# Design review: an antibody Fv against a bacterial acyl-CoA thioesterase

Target, a bacterial acyl-CoA thioesterase: MSHSISASVRLKVPYYDVDLMQVVWNGNYLKYFEVARQALFRECGLDLRHYLEEKKYVFPVIRSMIKHVRPLRVDDDFVCTAVLKEAKVKIVLEFEIKRISDGQVCAKGRSEQAALLLPEMEMAFKIPEEIQKALSGDRRPNGS

Starting Fv, numbered sequentially along each chain: VH: EVQLVESGGGLVQPKGSLKLSCAASGFTFSNRIMNWVRQAPGKGLEWVARIGTKSQSYVTYYADSVKDRFTISRDDSQSMLYLQMNNLKTEDTAMYYCVRPNFDYWGQGTSVTVSS VL: DIQMTQSPASLSASVGETVTITCRASGNIAIFLAWFQQKQGKSPQLLVYNAKNLADGVPSRFSGSGSGTQYSLKINSLQPEDFGSYYCQHKEGNTVTFGGGTKLEIK

Co-folded model of the target and the binder:
């Protein structure tokens, strides 16, 4: 079987992302997930802004979840990995953040994106087929 | 099945030019980022160039060793990948491979020899 | 640029032996390392990605390890089909660098 579609990025915690305890403020994890999400789309050959401009689709995040396991602190280096879980009805991604210094999992996350048609802002029944194919790698029962 | 077939290799003198082609089949070529990788005789692998898709505005990236001399391009309607090689040097002598994004599928290669 | 140094360049071993191939990076490359196998006359094939994860269809006798600047590919109980060349690869962002390779030959 093939492995999951995923992408990873290396990031460093800046001073402005931490609170008084020098621990990353909870909301900043969503920014780290966003960087990994964009890397996943980029590696799949997708630029979703193209769909807004040409086909009047937007793909807002309609659900976000974060599980905090261990804190990240200022100047920590970490890897954020995005893994594709579904792309038919919604684009579902799961995220994992591991600190580089000790390999420990610091956070996990999940996001769900819907497809909306503009200007009416109507939710599409499913993700456009072209996007599904890009994210699935054109998987075939008999193809490699 | 996925197939990548390189062609256009040959013998060329230094400072000459050569254009390599890669015919792709068995997948939706227009949806995939593509790479060229080369291997000098008896040596290791060297990544050469990468080209994005139409939705990425066909953005290109090059190894420093070939920058400004090589141009990667693609024709999505014919499922063709190209490498235009100009101002060739003897160190460009290699087998050139056409490669899919995750380096999971490689062509058989086409041989380029740059020699006086 | 990150430089990748593989060792040994050549290795002789018998079927059934266990061998280890090493890749050293000039800087910390975290998980962004892969291993490829190239049999003579054939194109390279992916064995390990993200330093430690086996690609689909790769036998469990292969394993990757390491972090930071030092990485290893271990092959337990060598089989006849395992002889050939092995390459490490660093791929991070838009650039790709390969190691110099290790030729694994039958003793």
């Amino acid at each position: 079987m093939s492995h999951s579609i995923s992408a990873s990025v290396r990031l460093k915690v800046p001073y402005y992302d931490v609170d008084l305890m020098q621990v990353v403020w909870n909301g900043n994890y969503l920014k780290y997930f966003e960087v990994a999400r964009q890397a996943l789309f980029r590696e799949c050959g997708l630029d979703l802004r193209h769909y807004l401009e040409e086909k009047k689709y937007v793909f807002p995040v309609i659900r976000s979840m974060i599980k905090h396991v261990r804190p990240l602190r200022v100047d920590d280096d970490f890897v954020c990995t995005a893994v594709l879980k579904e792309a038919k009805v919604k684009i579902v991604l799961e995220f994992e953040i591991k600190r580089i210094s000790d390999g420990q999992v610091c956070a996990k996350g999940r996001s769900e994106q819907a497809a909306l048609l503009l200007p009416e802002m109507e939710m599409a029944f499913k993700i456009p087929e072209e996007i599904q194919k890009a994210l699935s790698g054109d998987r075939r029962p008999n193809g490699s | 099945e996925v197939q990548l077939v390189e062609s256009g290799g040959g013998l060329v003198q230094p400072k000459g030019s050569l254009k390599l082609s890669c015919a792709a089949s068995g997948f939706t070529f227009s949806n995939r980022i593509m790479n060229w990788v080369r291997q000098a005789p008896g040596k290791g692998l060297e990544w050469v160039a990468r080209i994005g898709t139409k939705s990425q505005s066909y953005v290109t990236y090059y190894a420093d060793s070939v920058k400004d001399r090589f141009t990667i391009s693609r024709d999505d309607s014919q499922s063709m990948l190209y490498l235009q090689m100009n101002n060739l040097k003897t160190e460009d002598t290699a087998m050139y491979y056409c490669v899919r994004p995750n380096f999971d599928y490689w062509g058989q290669g086409t041989s380029v020899t740059v020699s006086s | 640029d990150i430089q990748m140094t593989q060792s040994p360049a050549s290795l002789s071993a018998s079927v059934g032996e266990t061998v280890t191939i090493t890749c050293r990076a000039s800087g910390n490359i975290a998980i962004f390392l892969a291993w490829f196998q190239q049999k003579q006359g054939k194109s390279p094939q992916l064995l390990v990605y993200n330093a430690k994860n086996l690609a689909d269809g790769v036998p469990s006798r292969f394993s990757g390890s390491g972090s930071g600047t030092q990485y290893s590919l271990k092959i337990n109980s060598l089989q006849p089909e395992d002889f050939g060349s092995y390459y490490c690869q660093h791929k991070e962002g838009n650039t790709v660098t390969f190691g110099g390779g290790t030729k694994l030959e039958i003793k």

All structures and outcomes here are computed predictions, and none has been tested experimentally.

## Light CDR1 and the target's strands

Step 1 makes light I31->V/F32->L in the starting design, which is the first reference (the best design so far). Light I31 rests on target V79, and light F32 lies across target S8, V9 and R10. The pair lowers predicted affinity sharply. The variant cannot be placed reliably on the target, so its contacts are unknown. Both side chains shrink, probably removing nonpolar surface that seats this loop on the strands.

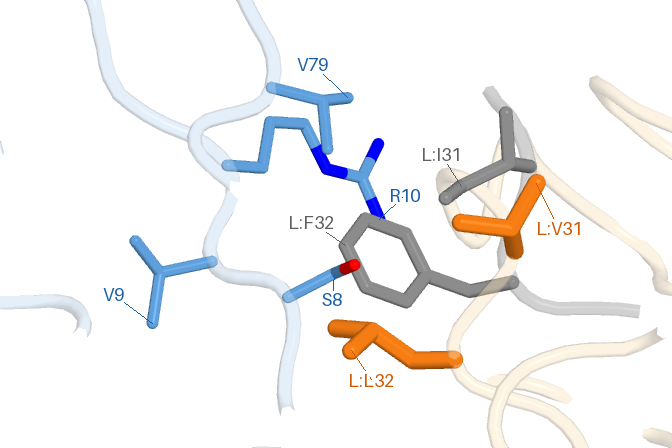
Light I31->V/F32->L beside target S8, V9, R10 and V79, with old side chains gray, new ones orange and target residues blue. The close-ups each come from a single predicted structure, whose polar contacts are dashed; the text follows the consensus of the predictions, so the two can differ.

## Heavy CDR1, the CDR3 loops and the target's helices

Step 2 makes heavy T28->S/N31->Y. Heavy T28 only grazes target D138, and heavy N31 hardly reaches target C44 and K133. Here the edits raise predicted binding, and the variant becomes the reference. Heavy S28 hydrogen-bonds to target D138 through both backbone and side chain, while heavy Y31 lies against target E130, K133 and A134. Either the added polar bonds or the ring's coverage of the helix could account for the gain.

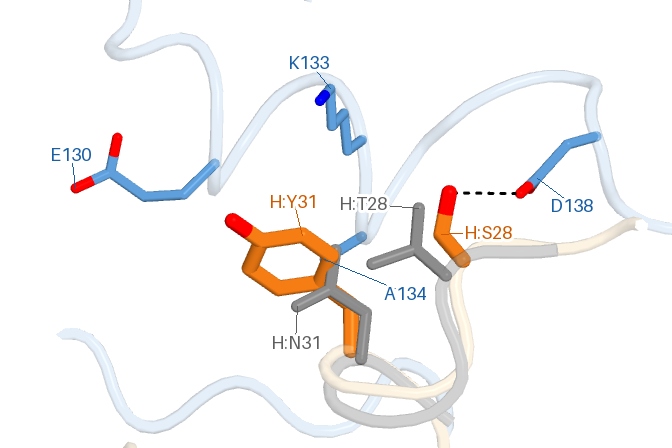
Heavy T28->S/N31->Y with target E130, K133, A134 and D138.

Step 3 pairs heavy P101->N with light N94->T, replacing CDR3 residues that make no lasting contact with the target. When these enter the reference, modelled binding improves, and both are kept. Heavy N101 hydrogen-bonds to the backbone and side chain of target E43, while light T94 remains unengaged. Asparagine can donate hydrogen bonds where proline cannot, making the heavy edit the likelier cause, although it is not tested alone.

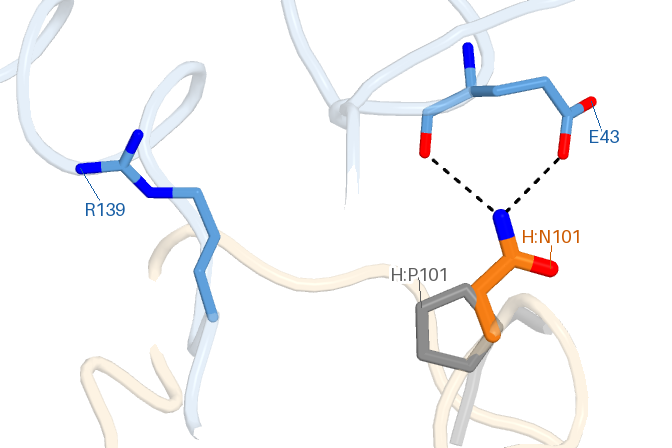
Heavy P101->N with target E43 and R139.

## The CDR2 loops and light CDR3

Step 4 combines heavy S55->K with light D56->L. Heavy S55 hydrogen-bonds to the backbone of target G45 and D47 and touches target H50; light D56 rests on target H3. This variant's engagement is predicted to fade greatly, so the reference stands. Heavy K55 reaches target Y51 and forms a salt bridge with target E54, while light L56 only brushes target H3. Heavy I33 also leaves target G45, and light K52 approaches the similarly charged target K98. The new bridge may not repay the lost backbone bonds and added repulsion.

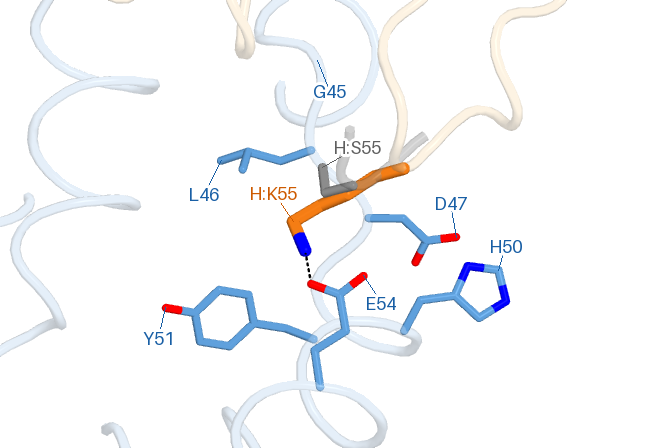
Heavy S55->K with target G45, L46, D47, H50, Y51 and E54.

Step 5 makes light D56->F/E92->L. Light D56 touches target H3, and light E92 forms a salt bridge with target R10. With these edits in place, computed binding is far weaker than for the reference, and they are dropped. Light F56 meets target R140 and P141, while light L92 merely skims target S8. Leucine cannot balance the arginine's charge, a plausible cost, though losing light D56 may also matter here and in step 4.

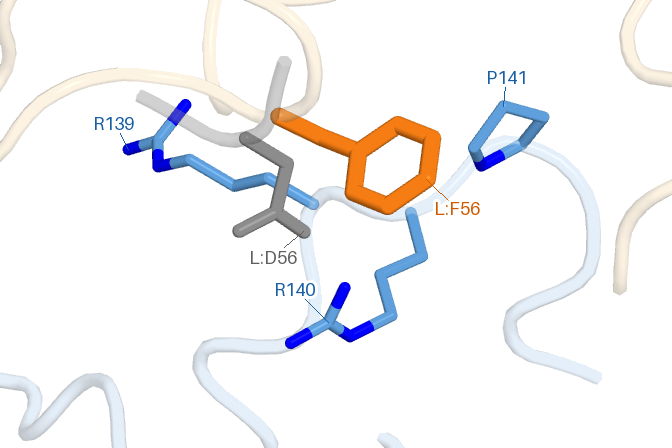
Light D56->F with target R139, R140 and P141, the old binder superimposed on the new pose.

## Heavy CDR1 and CDR2 around target D138 and R42

Step 6 joins heavy R32->K to light I29->D. Heavy R32 hydrogen-bonds to the backbone of target K133 and A134, and light I29 grazes target R10. The combination cuts predicted affinity steeply and is discarded. Heavy K32 bonds to the backbone of target K133 and S136, and light D29 still hardly reaches target R10. The binder shifts, with light F32 exchanging target V9 and R10 for A7. Lysine may fail to reproduce arginine's bonding geometry, or the new acid may unsettle light CDR1.

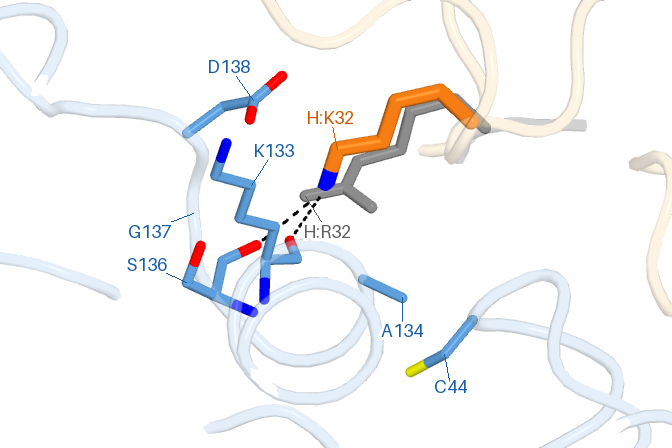
Heavy R32->K with target C44, K133, A134, S136, G137 and D138.

Step 7 makes heavy R32->E/T53->S. Heavy R32 holds the backbone of target K133 and A134, while heavy T53 touches target G45 and bonds to its backbone. Here the edits lower modelled binding, leaving the reference unchanged. Heavy S53 preserves the threonine's contacts, but heavy E32 abandons the helix for a salt bridge with target R139. Glutamate cannot donate to backbone carbonyls, which probably contributes. New hydrogen bonds from heavy R100 to target D138, and from heavy N102 to target R140 and N142, may cushion the loss.

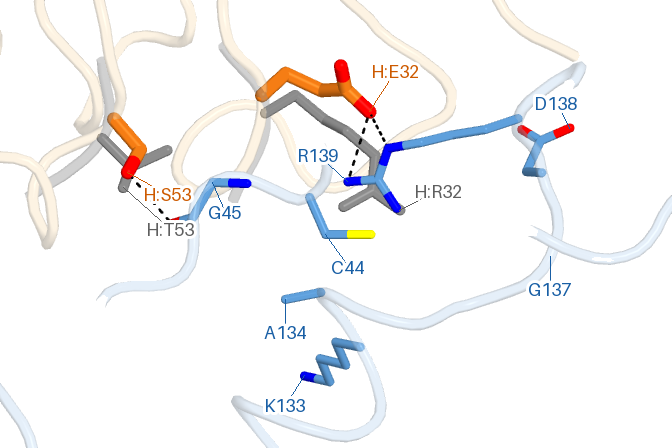
Heavy R32->E/T53->S with target G45, K133, A134, D138 and R139.

Step 8 makes heavy F27->H/G52->D. Heavy F27 brushes target D138, and heavy G52 has no stable partner. Once the pair is introduced, predicted binding improves, and this design becomes the reference. Heavy H27 settles against target D138, and heavy D52 forms a salt bridge with target R42. Nearby, heavy S28 gains target K133, heavy I33 loses target G45, and heavy Y31 trades target E130 and K133 for contact and a backbone hydrogen bond with G45. Charge pairing is an appealing explanation, but it cannot be separated from the CDR1 changes.

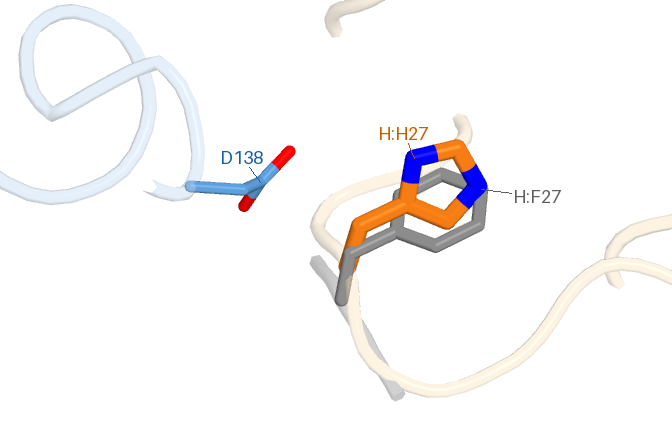
Heavy F27->H beside target D138.

Step 9 makes heavy D52->Y/Q56->V. Both old residues meet target R42, the aspartate through its salt bridge and the glutamine by close contact. The variant's engagement is expected to fade, and it is set aside. Heavy Y52 leans on target R42, heavy V56 touches target G45 and L46, and heavy Y31 returns from target G45 to E130 and K133. Neutral bulk seems a poor substitute for an acid beside this arginine.

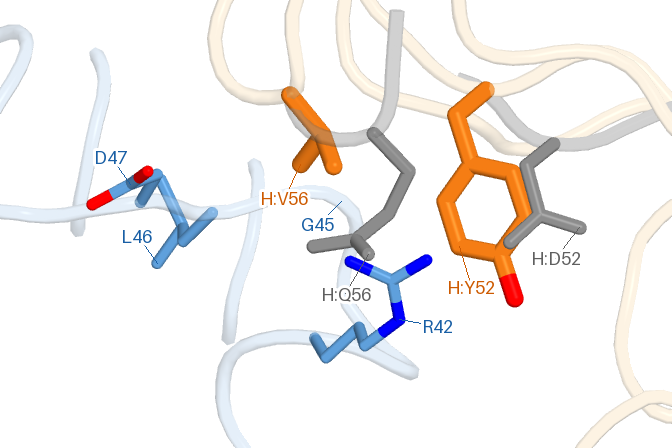
Heavy D52->Y/Q56->V with target R42, G45, L46 and D47.

## The aromatic residues of the CDR1 loops

Step 10 makes heavy Y31->F/Y105->V. Heavy Y31 sits against target G45 and A134, with a backbone bond to the glycine; heavy Y105 has no persistent contact. With both edits in place, predicted binding is about the same as for the reference, which is retained. Heavy F31 keeps those contacts and adds target E130, while heavy V105 stays unengaged. The hydroxyl of heavy Y31 therefore looks dispensable.

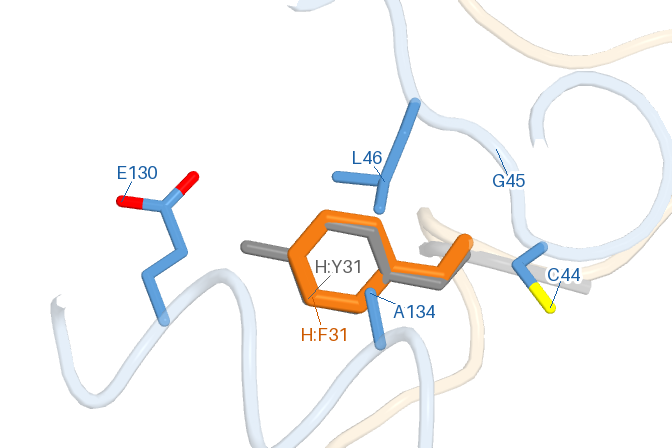
Heavy Y31->F with target C44, G45, L46, E130 and A134.

Step 11 makes light F32->W/Y49->Q. Light F32 now covers target S8, V9 and V79, while framework residue light Y49 has no steady partner. The edits reduce computed affinity greatly and are not kept. Light W32 touches target S8, V9 and R10, light Q49 gains no contact, and heavy Y31 loses target G45. The larger ring may alter how the Fv sits, or light Y49 may support the loops from within; the contacts do not settle which.

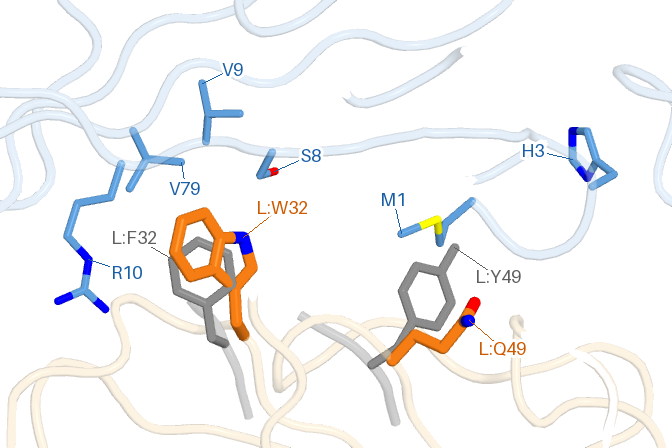
Light F32->W/Y49->Q with target M1, H3, S8, V9, R10 and V79.

## The target's loops at G45 and G137

Step 12 makes heavy S55->N/Y105->Q. Heavy S55 now nestles against target G45, L46 and D47, and heavy Y105 is unengaged. When the reference takes these edits, modelled binding declines, so neither is kept. Heavy N55 touches target G45 and bonds to its backbone but loses the other loop residues, while heavy Q105 finds no partner. Heavy S28, Y31 and R32 also lose some packing. Serine probably fits this loop better than a longer side chain.

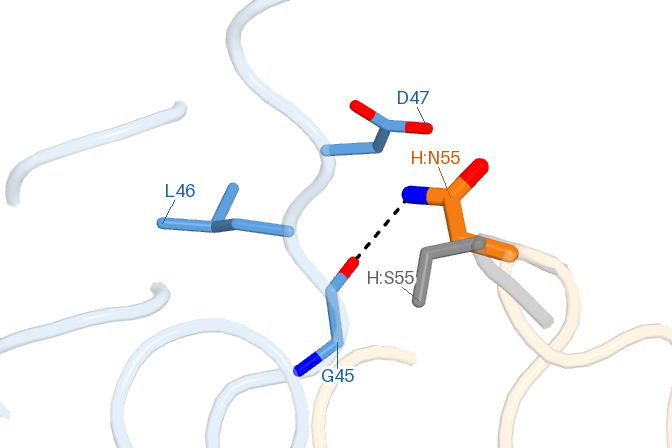
Heavy S55->N with target G45, L46 and D47.

Step 13 combines heavy R32->H with light I29->D. Heavy R32 bonds to the backbone of target K133 and A134, rests on G137 and forms a salt bridge with D138; light I29 skims target R10. Predicted engagement fades sharply, and the reference stays. Heavy H32 touches target G137 and hydrogen-bonds to D138 but loses the helix and the bridge, likely for want of length and charge. Light D29 remains marginal to the interface, and the binder shifts. Step 6 shares light I29->D, a shift and a large loss, so the heavy edit cannot take all the blame.

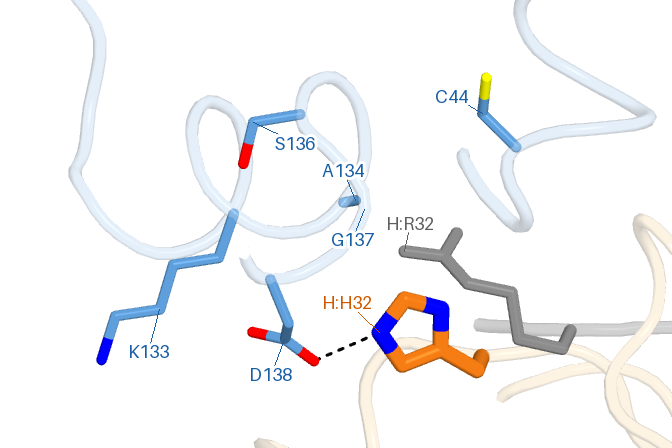
Heavy R32->H with target C44, K133, A134, S136, G137 and D138.

Step 14 makes heavy S55->G/Y105->R. Heavy S55 lies along target G45, L46 and D47, while heavy Y105 makes no lasting contact. With these edits, expected binding is weaker than for the reference, and they are dropped. Heavy G55 scarcely meets target G45 and D47, heavy R105 sits near the positive target R140, and heavy R32 loses its bond to target K133. Lost packing and charge repulsion could both contribute.

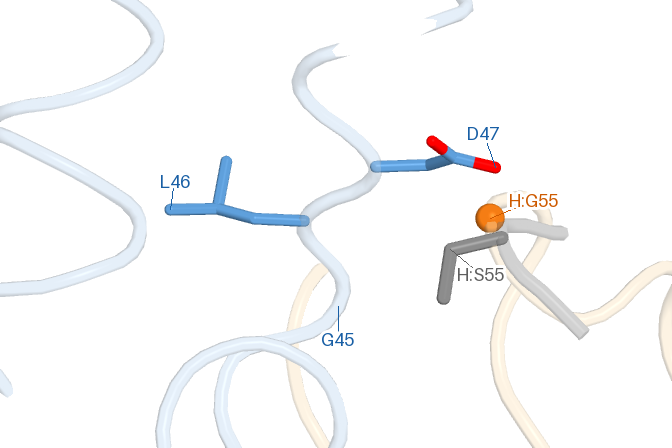
Heavy S55->G with target G45, L46 and D47.

## The interface as a whole

The best design comes from step 8 and is predicted to bind far better than the start, with a confidently modelled interface. It carries heavy F27->H/T28->S/N31->Y/G52->D/P101->N and light N94->T.

Final Fv: VH: EVQLVESGGGLVQPKGSLKLSCAASGHSFSYRIMNWVRQAPGKGLEWVARIDTKSQSYVTYYADSVKDRFTISRDDSQSMLYLQMNNLKTEDTAMYYCVRNNFDYWGQGTSVTVSS VL: DIQMTQSPASLSASVGETVTITCRASGNIAIFLAWFQQKQGKSPQLLVYNAKNLADGVPSRFSGSGSGTQYSLKINSLQPEDFGSYYCQHKEGTTVTFGGGTKLEIK

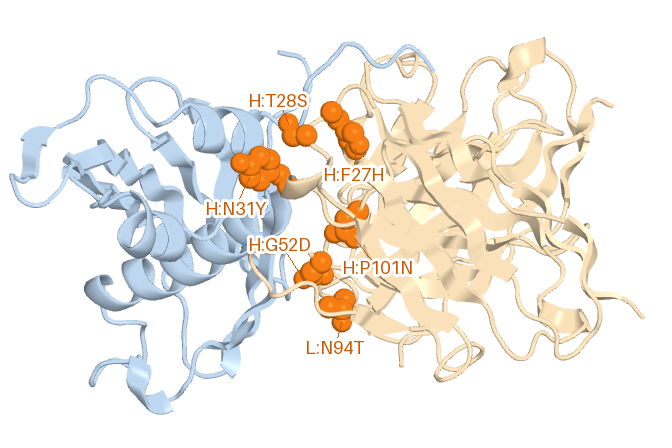
The final complex, with the target pale blue, the binder pale orange and side chains that differ from the start as orange spheres.

The predictions favor a heavy CDR1 that follows the target from K133 to D138, with histidine at heavy 27, serine at 28, tyrosine or phenylalanine at 31, and arginine at 32 to reach the helix backbone. Along target R42 to D47, they favor an acid at heavy 52, a hydrogen-bond donor such as asparagine at heavy 101 and a compact serine at heavy 55. On the strands, they favor nonpolar light I31 and F32, with acidic light E92 facing target R10.

They argue against resizing light F32 or heavy S55, replacing heavy R32, removing the acids at heavy 52 or light 92, making light 56 hydrophobic, or placing aspartate at light 29 or arginine at heavy 105. Because every step changes two residues, each preference for a single position remains an inference.